# Reading a nanobody interface on a glycoside hydrolase family 108 protein, edit by edit

The target is a glycoside hydrolase family 108 protein from Acinetobacter; the sequence shown may be only one of its domains.

Target sequence: VARANGFKGNMRDLPLDVAKAIYRKNYWTAPRFDQVNAVSSAVAEELLDTGVNCGTGFAKPLLQRALNLLNNNGKAGWPDLSVDGIYGPATLNALKTYLVKRGKEGEKVLVRVLNIMQGQRYIEICERNPSQEQFFYGWI

Starting nanobody, the first lead, with both chains numbered sequentially from 1: DVQLQASGGGSVQAGGSLRLSCVASQNLSRFITLGWYRQVPGSQRERVALILDDLTLYAGSVEGRFTISRDNAKNSIYLQMNNLKPEDSAVYYCRASRSGIYWGQGTQVTVSS

Here is the predicted structure of the unmutated complex.
């Protein structure tokens, strides 16, 4: 279980952490991955990873795309979400409904879908710019 | 170019402790996330712990037993592993990320019952 704490260890680290607090804001709280984390830490951590590596603008829509793919054309208990990267009540409720319906195995499936989408991004990067292929093995 | 050198692995009996270290070739403040991953042969690497600013996140299987930390003055990331179990046996990799992903070479942890 992930928890957001003000400081890790002692207060002596506070002045050195000012720039790093900006990263938590930009990559965790602003994209609302902390709200996803309240529902599923595994999903939130996968989105964080994609956001850091590929940009939060790329990462945020992936959850909505994945939940739409998994809703059996709307029959599984939630309608298609707008794929706009805005995590409002509709997106968070769809995630909750999905996990109630599919449990821990469904959580693993959702993380796998998100990871596949991240991997596709790395493939696209390398195909557009072959000089990046020297890093590809390590990315996947 | 970023290089990460992981060390501190070894063999230990169940219930024991190990501390992994990872030294970066660049200032740690240049990275957005710092973390540790592990892999058993035939499986995907799995996330163990990571740091994002003052936030630390742990896989459920290690929470309460493992602690990730860092020392910016030494450009080092640590994983303190307590109450080790045989299922913690794996190759452990440190990782740093900012737009790109940089992996350390693995360090083997073997926990025997």
């Amino acid at each position: 279980v992930a928890r957001a704490n003000g400081f890790k260890g002692n207060m002596r680290d506070l002045p050195l952490d000012v720039a790093k607090a900006i990263y938590r804001k930009n990559y965790w709280t602003a994209p609302r991955f902390d709200q996803v984390n309240a529902v599923s830490s595994a999903v939130a951590e996968e989105l964080l990873d994609t956001g850091v590596n590929c940009g939060t603008g790329f990462a945020k829509p992936l959850l909505q795309r994945a939940l739409n793919l998994l809703n059996n054309n709307g029959k599984a208990g939630w309608p298609d979400l707008s794929v706009d990267g805005i995590y409002g009540p509709a997106t968070l409720n769809a995630l909750k409904t999905y996990l109630v319906k599919r449990g821990k195995e469904g959580e693993k499936v959702l993380v796998r879908v998100l990871n596949i989408m991240q991997g596709q991004r790395y493939i696209e990067i390398c195909e557009r710019n072959p000089s990046q292929e020297q890093f590809f093995y390590g990315w996947i | 170019d970023v290089q990460l050198q992981a060390s501190g692995g070894g063999s230990v009996q169940a219930g024991g402790s190990l501390r992994l270290s990872c030294v970066a070739s660049q200032n740690l403040s240049r990275f957005i996330t710092l973390g540790w991953y592990r892999q058993v042969p035939g499986s995907q690497r799995e996330r163990v712990a990571l740091i994002l600013d003052d936030l630390t996140l742990y896989a459920g299987s290690v929470e309460g037993r493992f602690t990730i930390s860092r020392d910016n003055a030494k450009n080092s990331i640590y994983l303190q592993m307590n109450n080790l179990k045989p299922e913690d046996s794996a190759v452990y990799y440190c990782r740093a990320s900012r737009s790109g992903i940089y992996w350390g070479q693995g360090t083997q942890v073997t926990v025997s019952s």

Every structure and every binding effect described here was computed; nothing was measured at the bench.

## 1. Serine in place of Arg95

Relative to the current lead, here the starting design, serine in place of Arg95 in CDR3 was predicted to strongly disfavor complex formation with the target. The lead stayed as it was. Arg95 had formed a salt bridge with the target's Asp49. With Ser95, the modeling no longer settled on a trustworthy pose, so there are no new contacts to read. A likely reason is charge: serine is short and neutral, and cannot replace arginine's attraction to an aspartate.

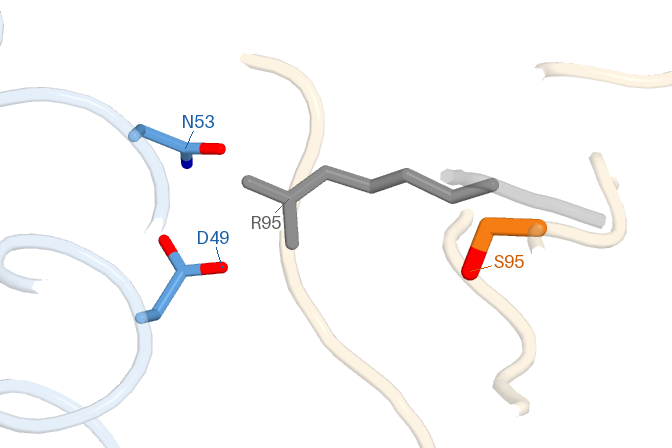
Serine in place of the binder's Arg95, with the old side chain in gray, the new one in orange and the target's Asp49 and Asn53 in blue. Throughout, dashed lines are the polar contacts of just the one model drawn; some don't hold up in repeat predictions, and the text doesn't count them.

## 2. Asparagine in place of Phe31

Once asparagine stood in place of Phe31 in CDR1, the binder became a much weaker one by prediction, and the edit was dropped. Phe31 had made only marginal contact with the target's Tyr23, and the variant gave no reliable pose. So slight a contact doesn't explain so large a loss. Perhaps the bulky, greasy phenylalanine helps hold the loop in shape, which a small polar asparagine would do less well, but the contacts can't confirm that.

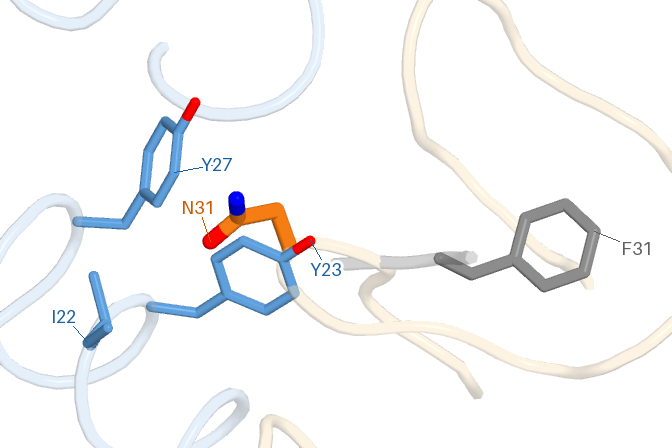
Asparagine in place of the binder's Phe31, laid onto the earlier design's pose, near the target's Ile22, Tyr23 and Tyr57.

## 3. Proline in place of Ile101

When proline was modeled in place of Ile101 in CDR3, the complex with the target was stabilized, and this variant became the current lead. Ile101 had packed against the target's Asn53 and Trp139. Pro101 kept the contact with Trp139 but not the one with Asn53. The pose shifted, and the backbone of the neighboring Gly100 picked up a hydrogen bond to Asn53. Proline is still nonpolar, so it suits the tryptophan, and its rigidity may help hold the loop in a useful shape.

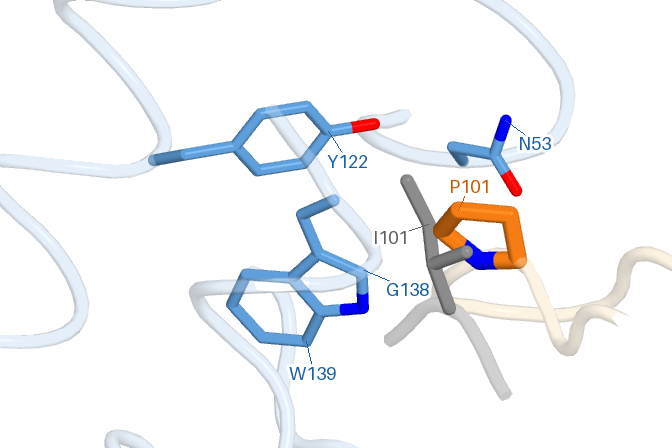
Proline in place of the binder's Ile101, with the target's Asn53, Tyr122, Gly138 and Trp139.

## 4. Edits at Ser29, Leu52, Leu55 and Gly100

This variant combined leucine in place of Ser29 (CDR1), phenylalanine in place of Leu52 and isoleucine in place of Leu55 (both CDR2), and arginine in place of Gly100 (CDR3). Relative to the current lead, the set was predicted to strongly disfavor complex formation with the target, so none of it was kept.

Many new contacts looked attractive. Leu29 packed on the target's Leu16, Phe52 kept Leu52's neighbors and added Tyr27, Ile55 still packed on Arg24 and Trp28, and Arg100 reached Phe135 and Trp139. In return, the Gly100 backbone hydrogen bond to Asn53 was lost. The pose shifted, and the binder's Asp53 exchanged its packing on Tyr23 and its hydrogen bond to the Arg24 backbone for a salt bridge with Arg24. These contacts don't account for the size of the drop, and the variant can't say which edit was to blame.

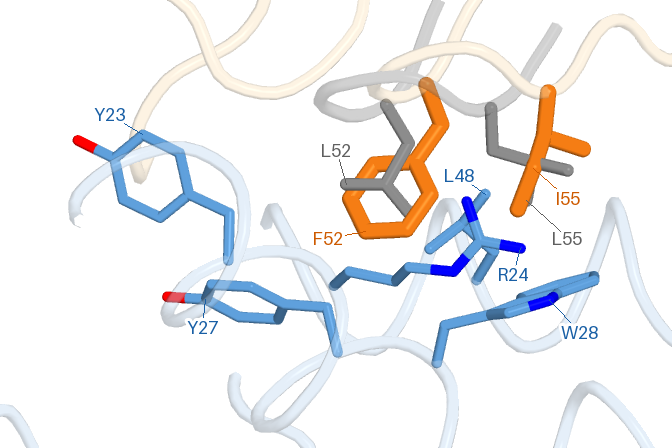
Phenylalanine in place of the binder's Leu52 and isoleucine in place of Leu55, with the target's Tyr23, Arg24, Tyr27, Trp28 and Leu48.

## 5. Edits at Leu52, Leu55, Leu57 and Ser99

Here phenylalanine replaced Leu52, isoleucine replaced Leu55 and phenylalanine replaced Leu57, all in CDR2, while asparagine replaced Ser99 in CDR3. Once these four edits were introduced, the binder became a tighter one by prediction, and all four were carried forward.

Phe52 again added the target's Tyr27 to Leu52's neighbors, and Phe57 added Leu48 to the contacts with Trp28 and Glu45. Ile55 kept Trp28 but lost Arg24. Asn99 gave up Ser99's backbone pairing with Val52 for light touches on Tyr27, Val52 and Asn53. Elsewhere, Asp53 gained a salt bridge with Arg24, while Arg98 lost its hydrogen bond to Tyr23. Larger aromatic side chains plausibly cover more of this greasy patch, though the gain belongs to the set.

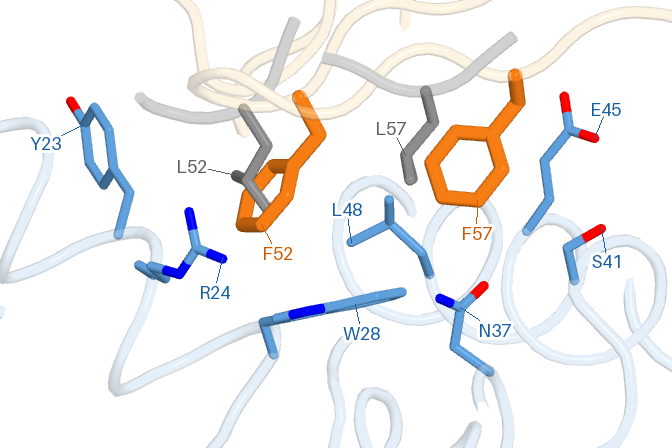
Phenylalanine in place of the binder's Leu52 and Leu57, with the target's Tyr23, Arg24, Trp28, Asn37, Ser41, Glu45 and Leu48.

## 6. Edits at Leu34 and Gly100

When phenylalanine in place of Leu34 (CDR1) and arginine in place of Gly100 (CDR3) were modeled together, the complex with the target was stabilized. Both edits joined the current lead.

Residue 34 had no steady contact with the target before or after. Gly100 had only grazed Val52 and Asn53, whereas Arg100 packed on the target's Phe135. Arg98 regained its hydrogen bond to Tyr23, the backbone of Ser29 formed one to Tyr23 as well, and Phe57 reached Ser41. Arginine's long side chain can cover an aromatic ring that glycine cannot reach, which may have helped, but Phe34 was never tested apart from it.

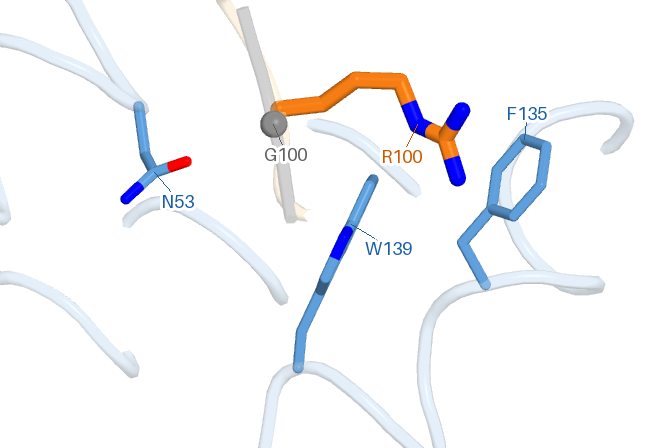
Arginine in place of the binder's Gly100, with the target's Asn53, Phe135 and Trp139.

## 7. Edits at Leu28 and Phe57

This variant put phenylalanine in place of Leu28 (CDR1) and valine in place of Phe57 (CDR2). Relative to the current lead, the pair was predicted to strongly disfavor complex formation with the target, and the lead stood.

Phe28 gained only a faint touch on the target's Leu16. At position 57 the change was larger: phenylalanine had packed on Trp28, Ser41, Glu45 and Leu48, and valine kept only Glu45. Valine is probably too small to fill that space, although the share owed to Phe28 is unknown.

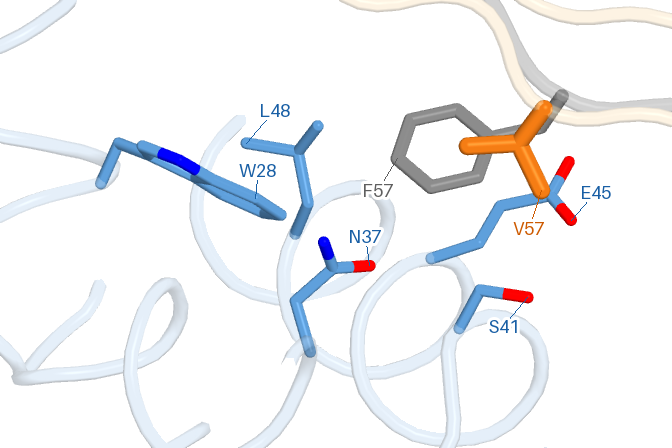
Valine in place of the binder's Phe57, with the target's Trp28, Asn37, Ser41, Glu45 and Leu48.

## 8. Edits at Leu50 and Phe52

Once isoleucine replaced Leu50 and leucine replaced Phe52, both in CDR2, the binder became a weaker one by prediction. Neither edit was kept.

Ile50 only grazed the target's Glu45, where Leu50 had packed on it. Leu52 held on to Tyr23, Trp28 and Leu48 but let go of Arg24 and Tyr27. Nearby, Thr33 lost Leu48, Phe57 lost Ser41 and Trp103 lost Gly138. Isoleucine, branched close to the backbone, may fit less well at position 50, but this pair alone can't separate the two effects.

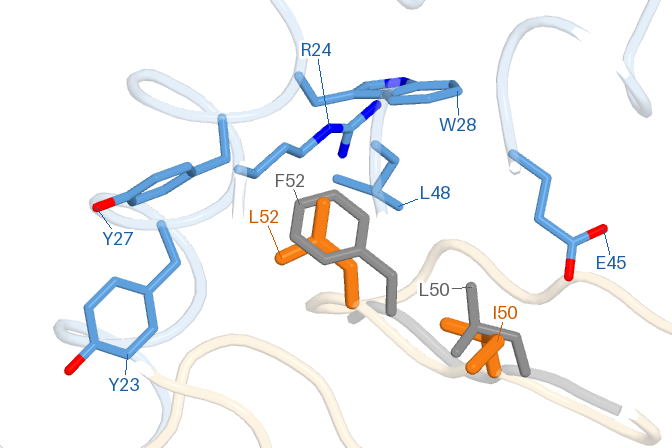
Isoleucine in place of the binder's Leu50 and leucine in place of Phe52, with the target's Tyr23, Arg24, Tyr27, Trp28, Glu45 and Leu48.

## 9. Tyrosine in place of Phe57

When tyrosine was modeled in place of Phe57 in CDR2, the complex with the target was destabilized, and the lead kept its phenylalanine. Tyr57 gained a hydrogen bond to the target's Asn37 and still packed on Ser41 and Glu45, but its packing on Trp28 and Leu48 was gone. The added polar group apparently didn't repay the lost nonpolar contact.

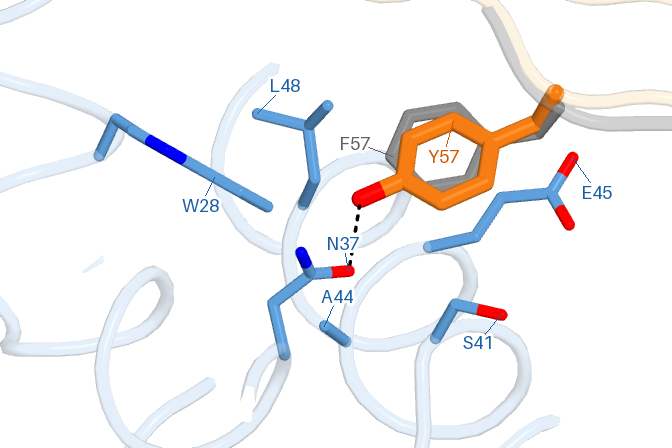
Tyrosine in place of the binder's Phe57, with the target's Trp28, Asn37, Ser41, Ala44, Glu45 and Leu48.

## 10. Edits at Phe52 and Asn99

Relative to the current lead, tyrosine in place of Phe52 (CDR2) together with glycine in place of Asn99 (CDR3) was predicted to disfavor complex formation with the target. The pair was set aside.

Tyr52 formed hydrogen bonds to the backbone of the target's Tyr23 and Arg24 and still packed on Tyr27, Trp28 and Leu48. Gly99 preserved the backbone pairing with Val52. The losses lay elsewhere: Phe57 from Ser41, Asn72 from Leu16, and Arg98's hydrogen bond to Tyr23. Those may matter, but the two edits can't be told apart.

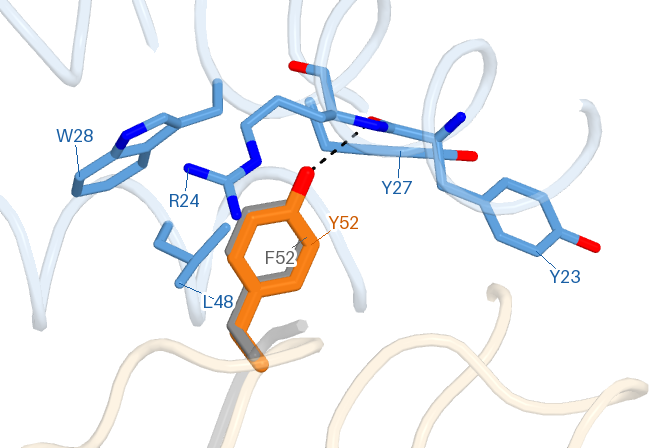
Tyrosine in place of the binder's Phe52, with the target's Tyr23, Arg24, Tyr27, Trp28 and Leu48.

## 11. Edits at Ser29, Phe52, Asp54 and Phe57

This variant carried isoleucine in place of Ser29 (CDR1), plus valine in place of Phe52, tyrosine in place of Asp54 and threonine in place of Phe57 (all CDR2). Once the four were introduced, the binder became a far weaker one by prediction, and the lead was unchanged.

No dependable pose emerged. In the lead, Ser29 had bonded to the Leu14 backbone, Asp54 had held the target's Arg24 in a salt bridge, and the two phenylalanines had packed around Trp28 and Leu48. The set removes a charge and two aromatic rings at once, a plausible cause of the collapse, with no way to divide the blame.

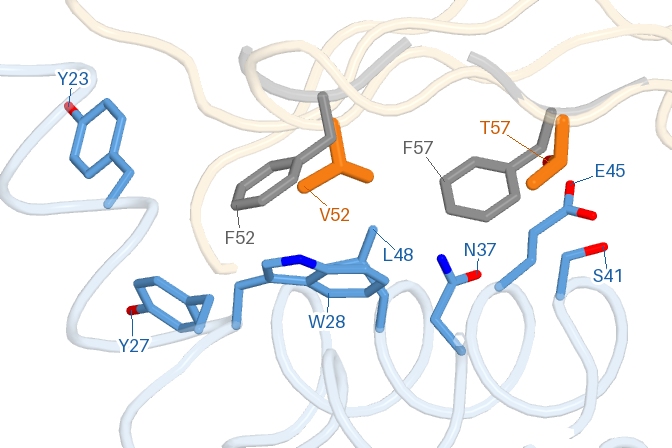
Valine in place of the binder's Phe52 and threonine in place of Phe57, laid onto the earlier design's pose, with the target's Tyr23, Tyr27, Trp28, Asn37, Ser41, Glu45 and Leu48.

## 12. Arginine in place of Phe57

When arginine was modeled in place of Phe57 in CDR2, the complex with the target was destabilized, so the edit was not kept. Arg57 did form a salt bridge with the target's Glu45 and a hydrogen bond to Asn37. However, it lost the packing on Trp28, Ser41 and Leu48, and the binder's Arg47 lost its salt bridges with Glu46 and Asp49. The new charge pair seems not to have covered those losses.

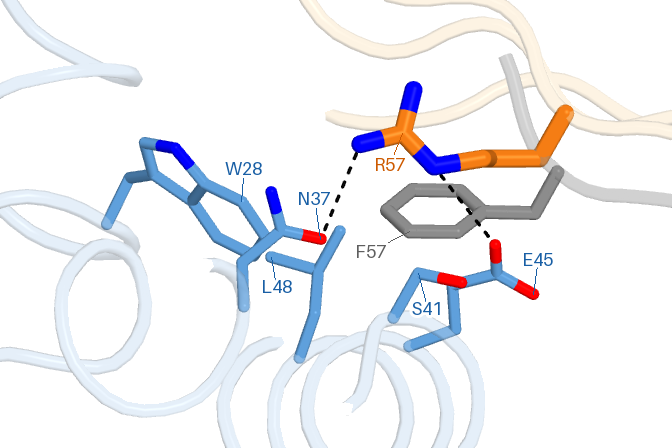
Arginine in place of the binder's Phe57, with the target's Trp28, Asn37, Ser41, Glu45 and Leu48.

## 13. Leucine in place of Phe52

Relative to the current lead, leucine in place of Phe52 in CDR2 was predicted to leave complex formation with the target about unaffected, and the lead was retained. Leu52 kept Tyr23, Trp28 and Leu48 while losing Arg24 and Tyr27, and Asp53 now packed on Arg24. Either nonpolar side chain seems to serve here. This also suggests that the loss in variant 8 came mainly from isoleucine at position 50.

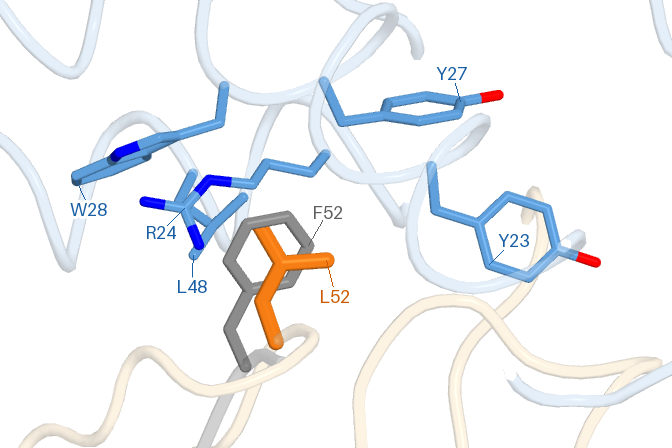
Leucine in place of the binder's Phe52, with the target's Tyr23, Arg24, Tyr27, Trp28 and Leu48.

## 14. Edits at Ile55, Ser97, Asn99 and Pro101

Here methionine replaced Ile55 in CDR2, while leucine replaced Ser97, histidine replaced Asn99 and asparagine replaced Pro101 in CDR3. Once all four were introduced, the binder became a far weaker one by prediction, and none was kept.

Met55 lost the target's Arg24 but kept Trp28. Leu97 packed on Val52 and Asn53 in place of Ser97's hydrogen bond to Asn53. His99 lost the backbone pairing with Val52, and Asn101 bonded to Asn53 but no longer packed on Trp139. Swapping nonpolar proline for polar asparagine beside a tryptophan is one plausible cost among several.

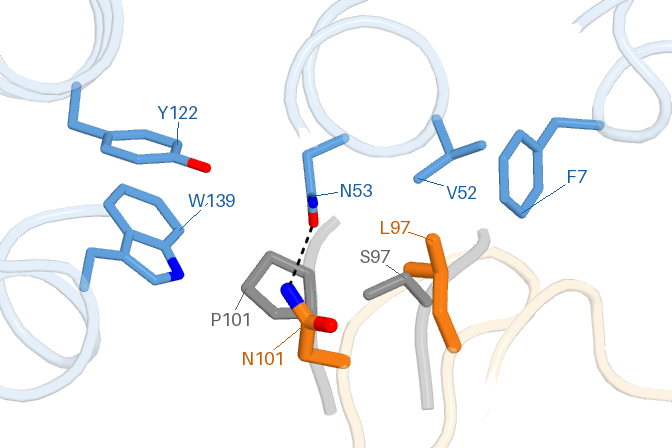
Leucine in place of the binder's Ser97 and asparagine in place of Pro101, with the target's Phe7, Val52, Asn53, Tyr122 and Trp139.

## 15. Edits at Arg30, Leu50, Phe52 and Phe57

This variant placed histidine at Arg30 (CDR1), and glutamate at Leu50, tryptophan at Phe52 and proline at Phe57 (all CDR2). When the four were modeled, the complex with the target was strongly destabilized, and the lead held.

Again no pose could be relied on. Leu50 had packed on the target's Glu45, so a glutamate there would set two negative charges close together, a likely problem. The other three edits could have contributed too.

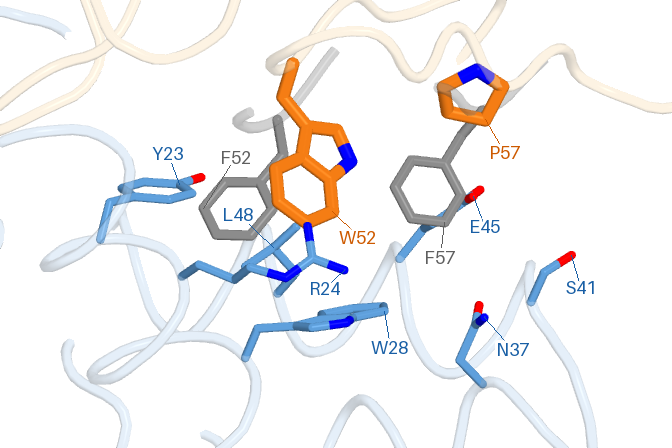
Tryptophan in place of the binder's Phe52 and proline in place of Phe57, with the target's Tyr23, Arg24, Trp28, Asn37, Ser41, Glu45 and Leu48.

## The overall best design

The best design was the variant from section 6, predicted to bind far more strongly than the starting nanobody.

Final sequence: DVQLQASGGGSVQAGGSLRLSCVASQNLSRFITFGWYRQVPGSQRERVALIFDDITFYAGSVEGRFTISRDNAKNSIYLQMNNLKPEDSAVYYCRASRNRPYWGQGTQVTVSS

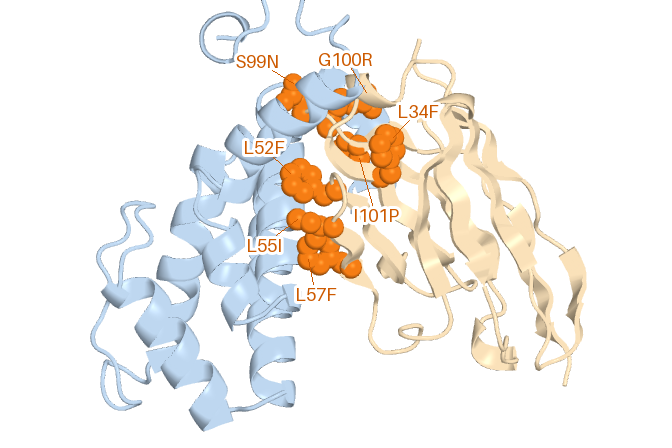
The whole final complex, with the target in pale blue, the binder in pale orange and the side chains that differ from the start as orange spheres.

## What this target wants from a binder

The predictions favor a nonpolar CDR2 set against the target's Trp28 and Leu48, flanked by charged contacts. Position 57 is the clearest case: phenylalanine was preferred to tyrosine and to arginine, each tested alone, and valine fared badly alongside another edit. Position 52 is more forgiving, with phenylalanine and leucine about equal. At position 50, leucine looks better than isoleucine, and glutamate beside Glu45 is best avoided.

Among the charges, Arg95 facing Asp49 is the one to keep, since serine there was predicted to be very costly. Arg47 near Glu45, Glu46 and Asp49, and Asp54 near Arg24, look useful too, though Arg47 was never edited and Asp54 changed only within a larger set.

In CDR3, proline at 101 is favored over isoleucine against Trp139. Arginine at 100 can cover Phe135, but it appeared in both a stronger and a much weaker combination, so its own worth is unsettled. Phe31 is best left alone, even though its contacts don't show why.

The broader lesson is that a new hydrogen bond or salt bridge was not, by prediction, a fair trade for lost nonpolar packing at position 57.